User: A tryptophan on a helix stands out at this binding site, on a JAB domain-containing protein from Hyphomicrobiales. The binder is a helical minibinder of 66 residues.

Target: MADAAIQAQSADARFRVIVETGALDLMLSNTRAAKDRETGGILIGHIDNEGRAVIREATGKPRGSIFGWYTFVRKTAGLGALLKRRWRENQYYLGEWHSHPGMPPVPGGQDRSTMRAIAADGAYCCPEPILLIVGGRDGSREISITVFLSNGDAVQLR

Starting binder: SKLQELLAEKERKRAERMALNEKMKASEPTEEQKQELAKMRVEFGKILNKLMAQIEKEEAEEEAKQ

The predicted pose of the binder on its target:
């Protein structure tokens, strides 16, 4: 098991998230390389025996739309093939990440709308999707982690 | 079909988990509720594993027809 870089939970402990060092390093590196531009990707991992979401991997920006991986007769974009391969390794879509260059890591209206739709869409198989936002500037990054539910709730973790 | 049964089970368990979340939001969660929610998450992962196994089985059967 790789070392945890972040451990966060909601105040009532309903949601607990671990971000492994490799995933965090990728997100910070991509954020730095993108400078003033937003970048992002998806979060991949699993649920451990204690019910914690363990984010093992983050990707860079996907080239196409995200497809649900249980749709067996439909051809998916390259991201769908990646998710299917990770599923064979018991690693699943857990949510998304992106950067807010020079801004606080606060979910905006579009972020909230997108994550609520993902929570409701059975094709993602992820009813409690995580949004991780990298904000601030190089040398002074701030990170937020928020869990979204299909009813519109957004629960920030600490 | 077997796949349809697994998809229905997945949706039932999702709905149960959401219902527990609403109860826990409405009042201070008990330790039993926190443990139950964690158990539901683990069970959901097992359902996803069964779905993957069934998908692979059906893909292999379809390829064998070619």

What kind of evidence is there?

Expert: Every structure here, and every gain, loss or tie in binding, is a computed estimate rather than a measurement.

User: How does E59A affect the starting binder?

Expert: It probably matches the original. E59, on the binder's second helix, forms a salt bridge with target K84. Alanine makes no lasting contact, so the bridge seems dispensable. The starting design remains the running best.

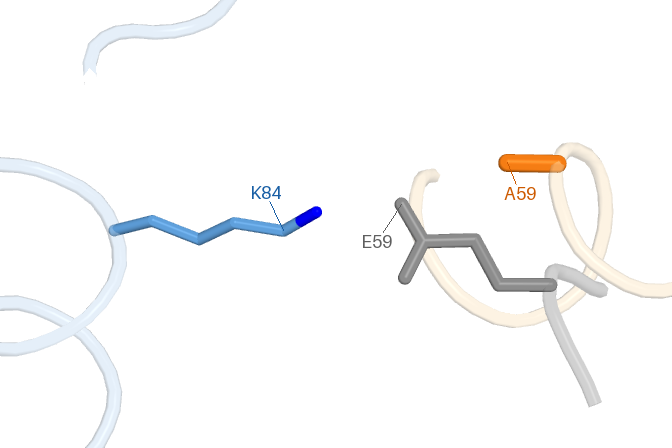
E59A beside target K84, with the old side chain gray, the new one orange and target residues blue. The close-ups each come from a single predicted structure, whose polar contacts are dashed; the text goes by what most predictions agree on, which may be fewer bonds.

User: Is the K25S variant worse at binding than the running best?

Expert: No, it's predicted to be better, and K25S is kept. On the first helix, lysine's salt bridge to target D153 gives way to serine hydrogen bonds with target R14 and D153. Binder E22 also loses an unfavorable closeness to D153. A short polar side chain may let this helix settle more comfortably.

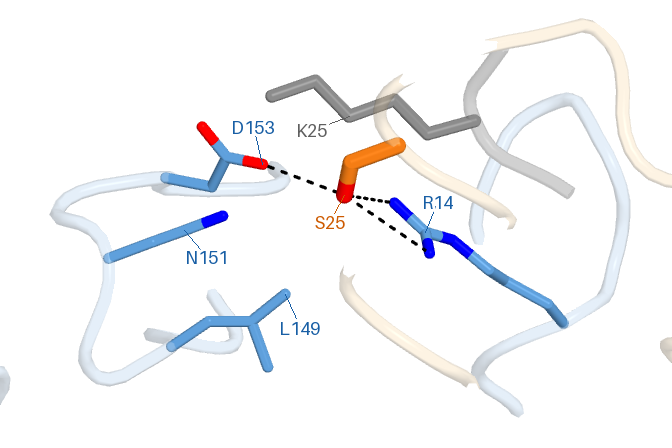
K25S with target R14, L149, N151 and D153.

User: Does L37F retain, exceed or fall short of the running best's binding?

Expert: It falls short in the prediction and is dropped. Leucine on the second helix rests against target R14, while phenylalanine also reaches F15 and E128. However, binder R41 loses its hydrogen bond to the target R14 backbone, and binder S25 its bond to D153, suggesting that the ring displaces its neighbors.

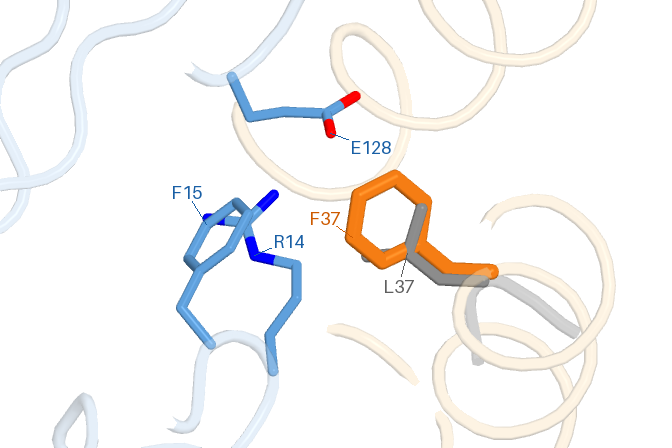
L37F with target R14, F15 and E128.

User: Which binds more tightly, the I55V variant or the running best?

Expert: Neither; they look equivalent in the model, so I55 stays. Isoleucine on the second helix touches target W69, and the shorter valine has no consistent partner. That contact apparently adds little.

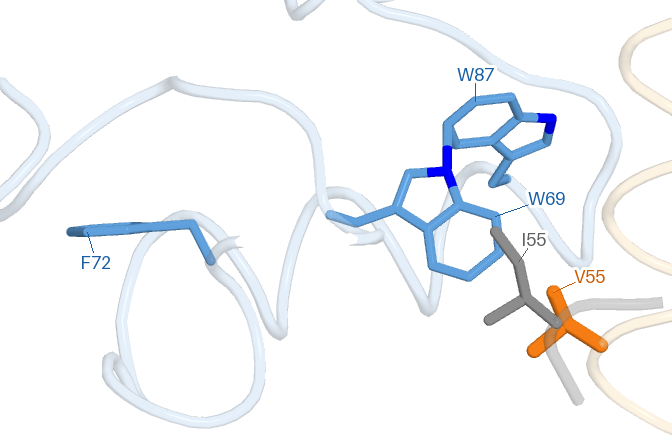
I55V with target W69, F72 and W87.

User: Should N21Q be avoided?

Expert: Yes, predicted binding drops sharply. N21, on the first helix, hydrogen-bonds to target E128 and, through backbone, to target R14, while touching L149. Glutamine still bonds to both but trades L149 for F15, and binder R14 and M18 lose touch with target P127. The extra length may push the helix out of position.

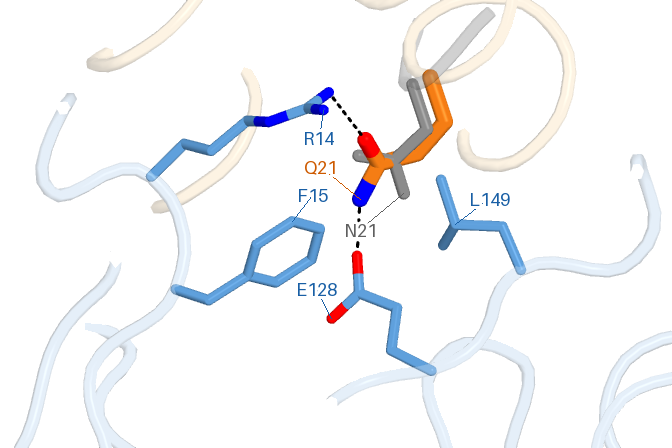
N21Q with target R14, F15, E128 and L149.

User: What does L48Y do relative to the running best?

Expert: It probably underperforms by a wide margin, so L48 stays. This second-helix leucine nestles against target Y92 and C125. Tyrosine keeps both and adds W87, but the first helix loses contacts with target G122, P127 and L149. The bulky polar ring may shift the whole binder.

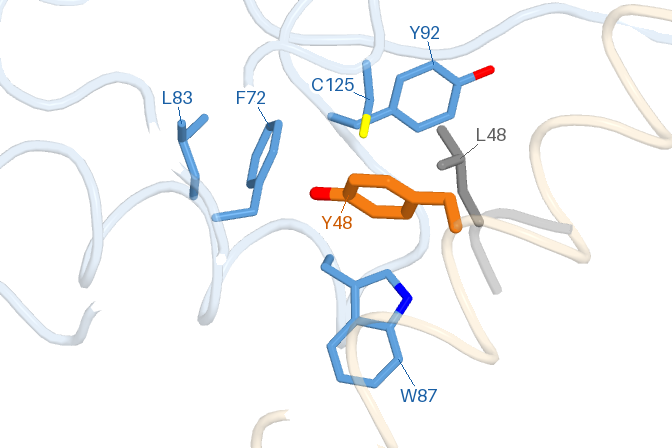
L48Y with target F72, L83, W87, Y92 and C125.

User: Is the variant with R41L, E58Y and E59A worse?

Expert: Yes, it's predicted to be far worse, with no reliable binding position, and is discarded. On the second helix, R41 bonds to the target R14 backbone and pairs with E128, which leucine's side chain cannot do. E58 has no regular partner and E59A alone is neutral, so R41L is the likeliest culprit, though it isn't isolated.

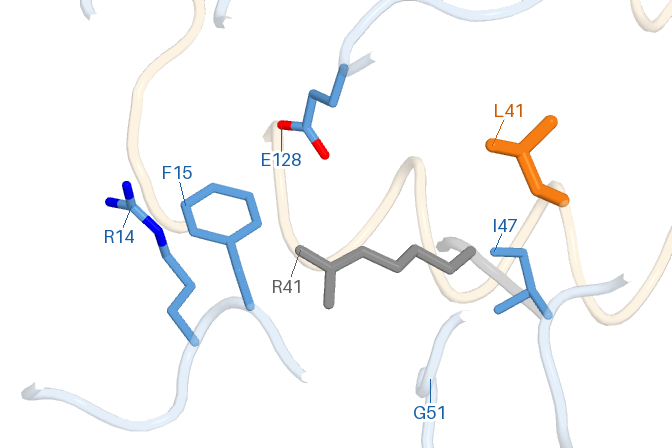
R41L with target R14, F15, I47, G51 and E128.

User: Do K10Q, M52L and E59I together retain, exceed or fall short of the running best?

Expert: They fall far short in the model, and none is kept. On the first helix, Q10 still touches target C125 but loses lysine's hydrogen bond to the G122 backbone. L52 keeps target W87 and swaps K84 for W69 and Y92, while I59 trades the K84 salt bridge for W87. The added hydrophobic contacts don't rescue the variant, and the blame can't be divided.

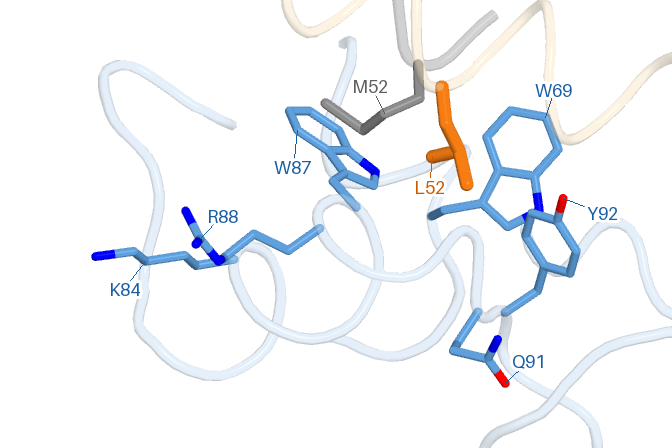
M52L with target W69, K84, W87, R88, Q91 and Y92.

User: Compare R17I with the running best: which binds more tightly?

Expert: The R17I variant, by a large predicted margin, making it the running best. Arginine on the first helix touches target P127 and forms a salt bridge with E128. Isoleucine lies against both, and binder F44 now meets P127 too. A compact hydrophobic group plausibly covers the proline better, while binder R41 still supplies a charge for E128.

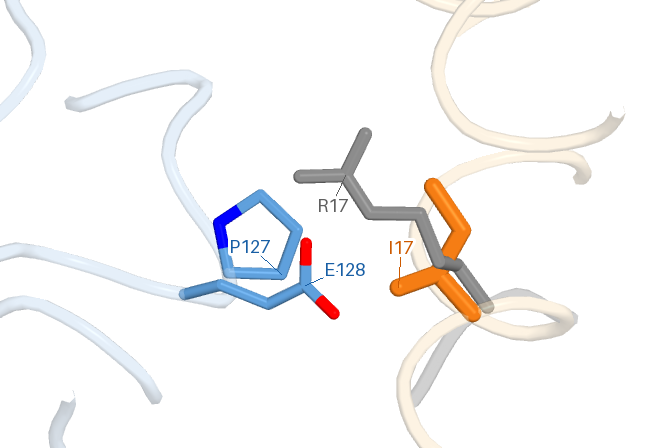
R17I with target P127 and E128.

User: Should K46D be avoided?

Expert: Not necessarily; it's predicted to be neutral, though it isn't adopted. Neither residue at this second-helix position holds a target contact, which may be why reversing the charge matters so little. Binder E22 loses its contact with target N151 at no apparent cost.

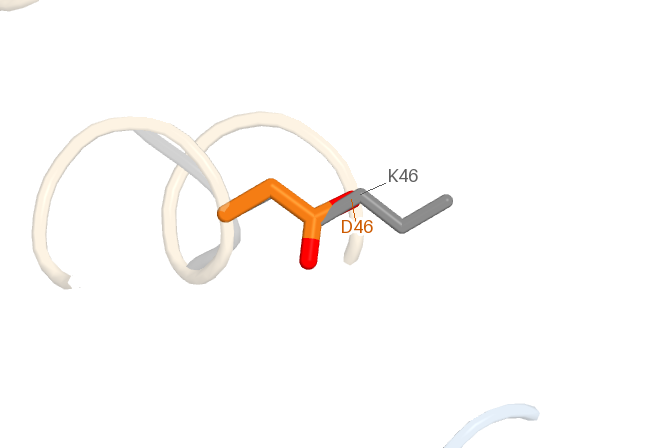
K46D, with no target residue near enough to draw.

User: How do G45A, L51M and M52A together affect the binder?

Expert: They probably outperform the running best, and all are carried forward. Along the second helix, A45 touches target I47, whereas glycine made a backbone hydrogen bond to Y92. M51 keeps leucine's contact with target W87 and adds F72. A52 stays against W87 but gives up K84 and R88. Alanine also favors helices more than glycine does, but no single change can be credited.

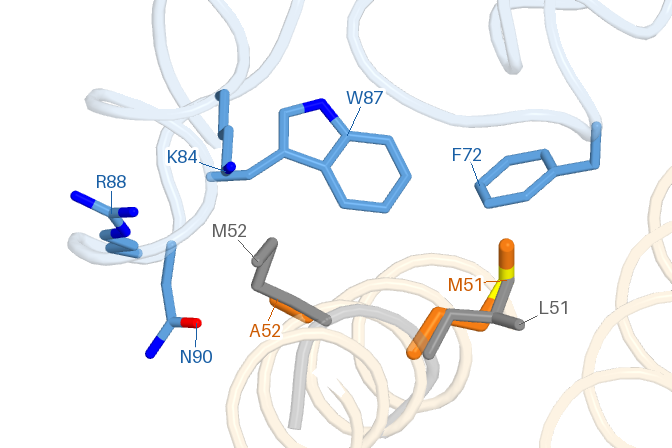
M52A and L51M with target F72, K84, W87, R88 and N90.

User: Is the variant with binder changes R14F, I17Q and A52P worse?

Expert: Yes, much worse by prediction, so it is set aside. On the first helix, F14 adds target C125 but lacks arginine's hydrogen bond to the A119 backbone. Q17 still touches target P127 and bonds to E128, but puts a polar group on that patch. P52 touches target W87 and R88, yet proline tends to distort helices. Any of these could contribute.

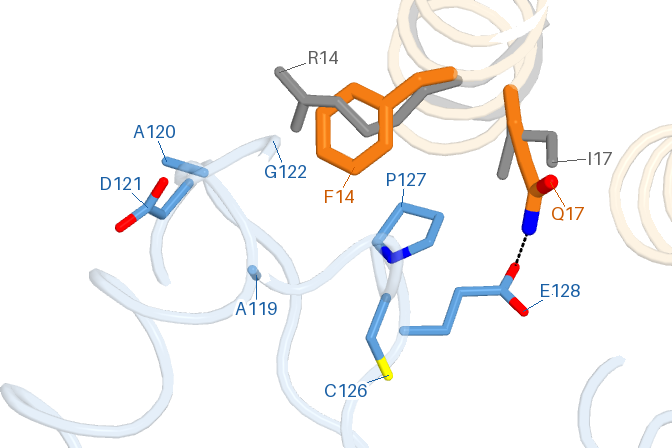
Binder R14F and I17Q with target A119 to G122 and C126 to E128.

User: Does L7I retain, exceed or fall short of the running best's binding?

Expert: It is expected to retain it, and L7 stays. Leucine, early in the first helix, touches target F72. Isoleucine loses that contact, and binder I55 loses target Y70, suggesting that this edge of the interface is forgiving.

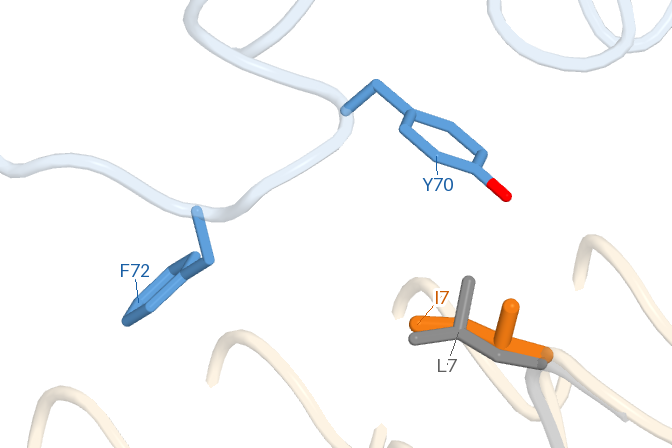
L7I with target Y70 and F72.

User: Which binds more tightly, the running best or a variant with L7F, E22Y and L37K?

Expert: The running best, by far, in the prediction; the variant finds no dependable placement. It alters L7's contact with target F72, replaces E22, which hydrogen-bonds to target N151, and puts a positive charge where L37 rests on target R14. Repulsion there is plausible, but the changes can't be separated.

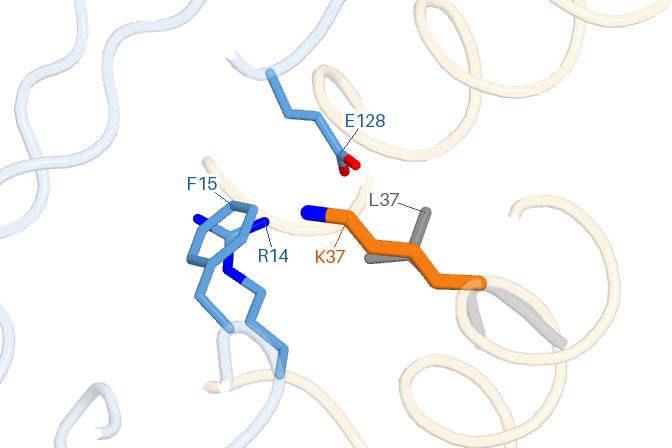
L37K laid onto the earlier design's pose, with target R14, F15 and E128.

User: Should K34A be avoided?

Expert: Not necessarily; modelled binding is about the same, and K34 stays. This second-helix lysine bonds to the backbone of target D12 and touches D12 and target R14. Alanine keeps only the latter, while binder P29 picks up D12, perhaps compensating.

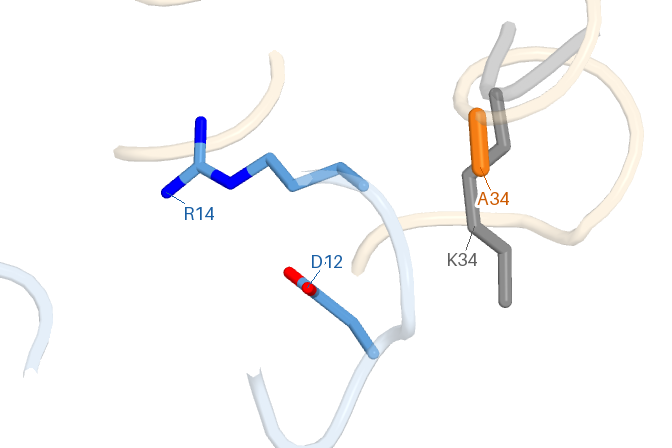
K34A with target D12 and R14.

User: What is the effect of M18Y, R41S and binder N49Y together?

Expert: They probably underperform badly, leaving no credible binding position, and are dropped. M18 only grazes target A119, P127 and S150. Serine, however, cannot reproduce R41's salt bridge with target E128, and tyrosine replaces the binder N49 amide that bonds to target Y92. Losing R41 is again suspect, but again not isolated.

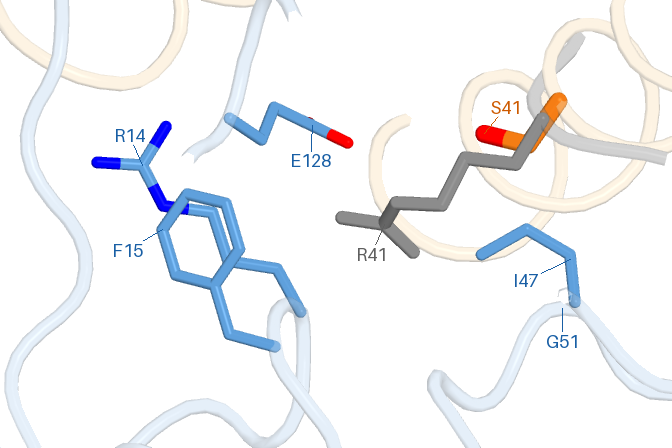
R41S laid onto the earlier design's pose, with target R14, F15, I47, G51 and E128.

User: Is the S25T variant worse than the running best?

Expert: No, their predicted binding is comparable, so S25 stays. Threonine preserves serine's hydrogen bond to target D153 and also leans against it. Either small hydroxyl side chain seems to suit this spot.

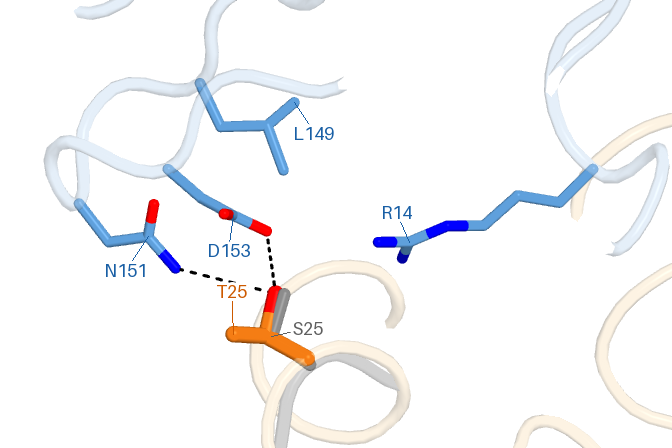
S25T with target R14, L149, N151 and D153.

User: Which design is best overall?

Expert: The one carrying R17I, K25S, G45A, L51M and M52A. It is predicted to bind far better than the start, with a confidently modelled interface.

Final binder: SKLQELLAEKERKRAEIMALNEKMSASEPTEEQKQELAKMRVEFAKILNKMAAQIEKEEAEEEAKQ

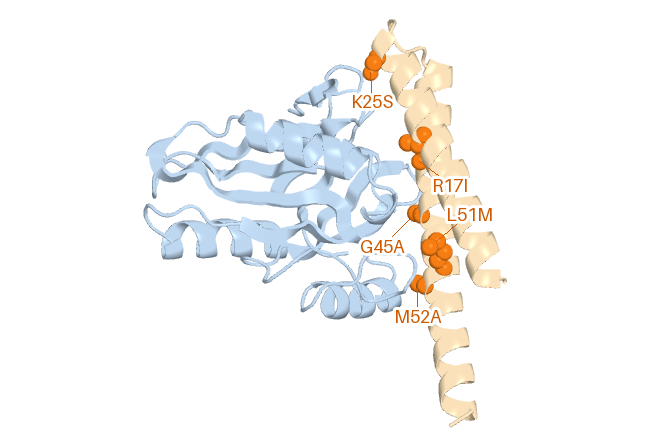
The final complex, with the target pale blue, the binder pale orange and side chains that differ from the start as orange spheres.

User: What does this target want from a binder?

Expert: On the first helix, the predictions favor hydrophobic isoleucine at 17 against target P127, asparagine at 21 between target R14 and E128, and serine or threonine at 25 beside target D153. On the second, they favor leucine at 37 against target R14 and at 48 against target Y92 and C125. A45, M51 and A52 are favored as a set, meeting target I47, F72 and W87.

Binder K10, R14, R41 and N49 look worth keeping for their hydrogen bonds and R41's salt bridge, though that evidence comes only from combined changes. Binder positions 7, 34, 46, 55 and 59 tolerate the single changes tried. The predictions argue against lengthening N21 or putting aromatic rings at 37 or 48, even when the larger side chain touches more of the target.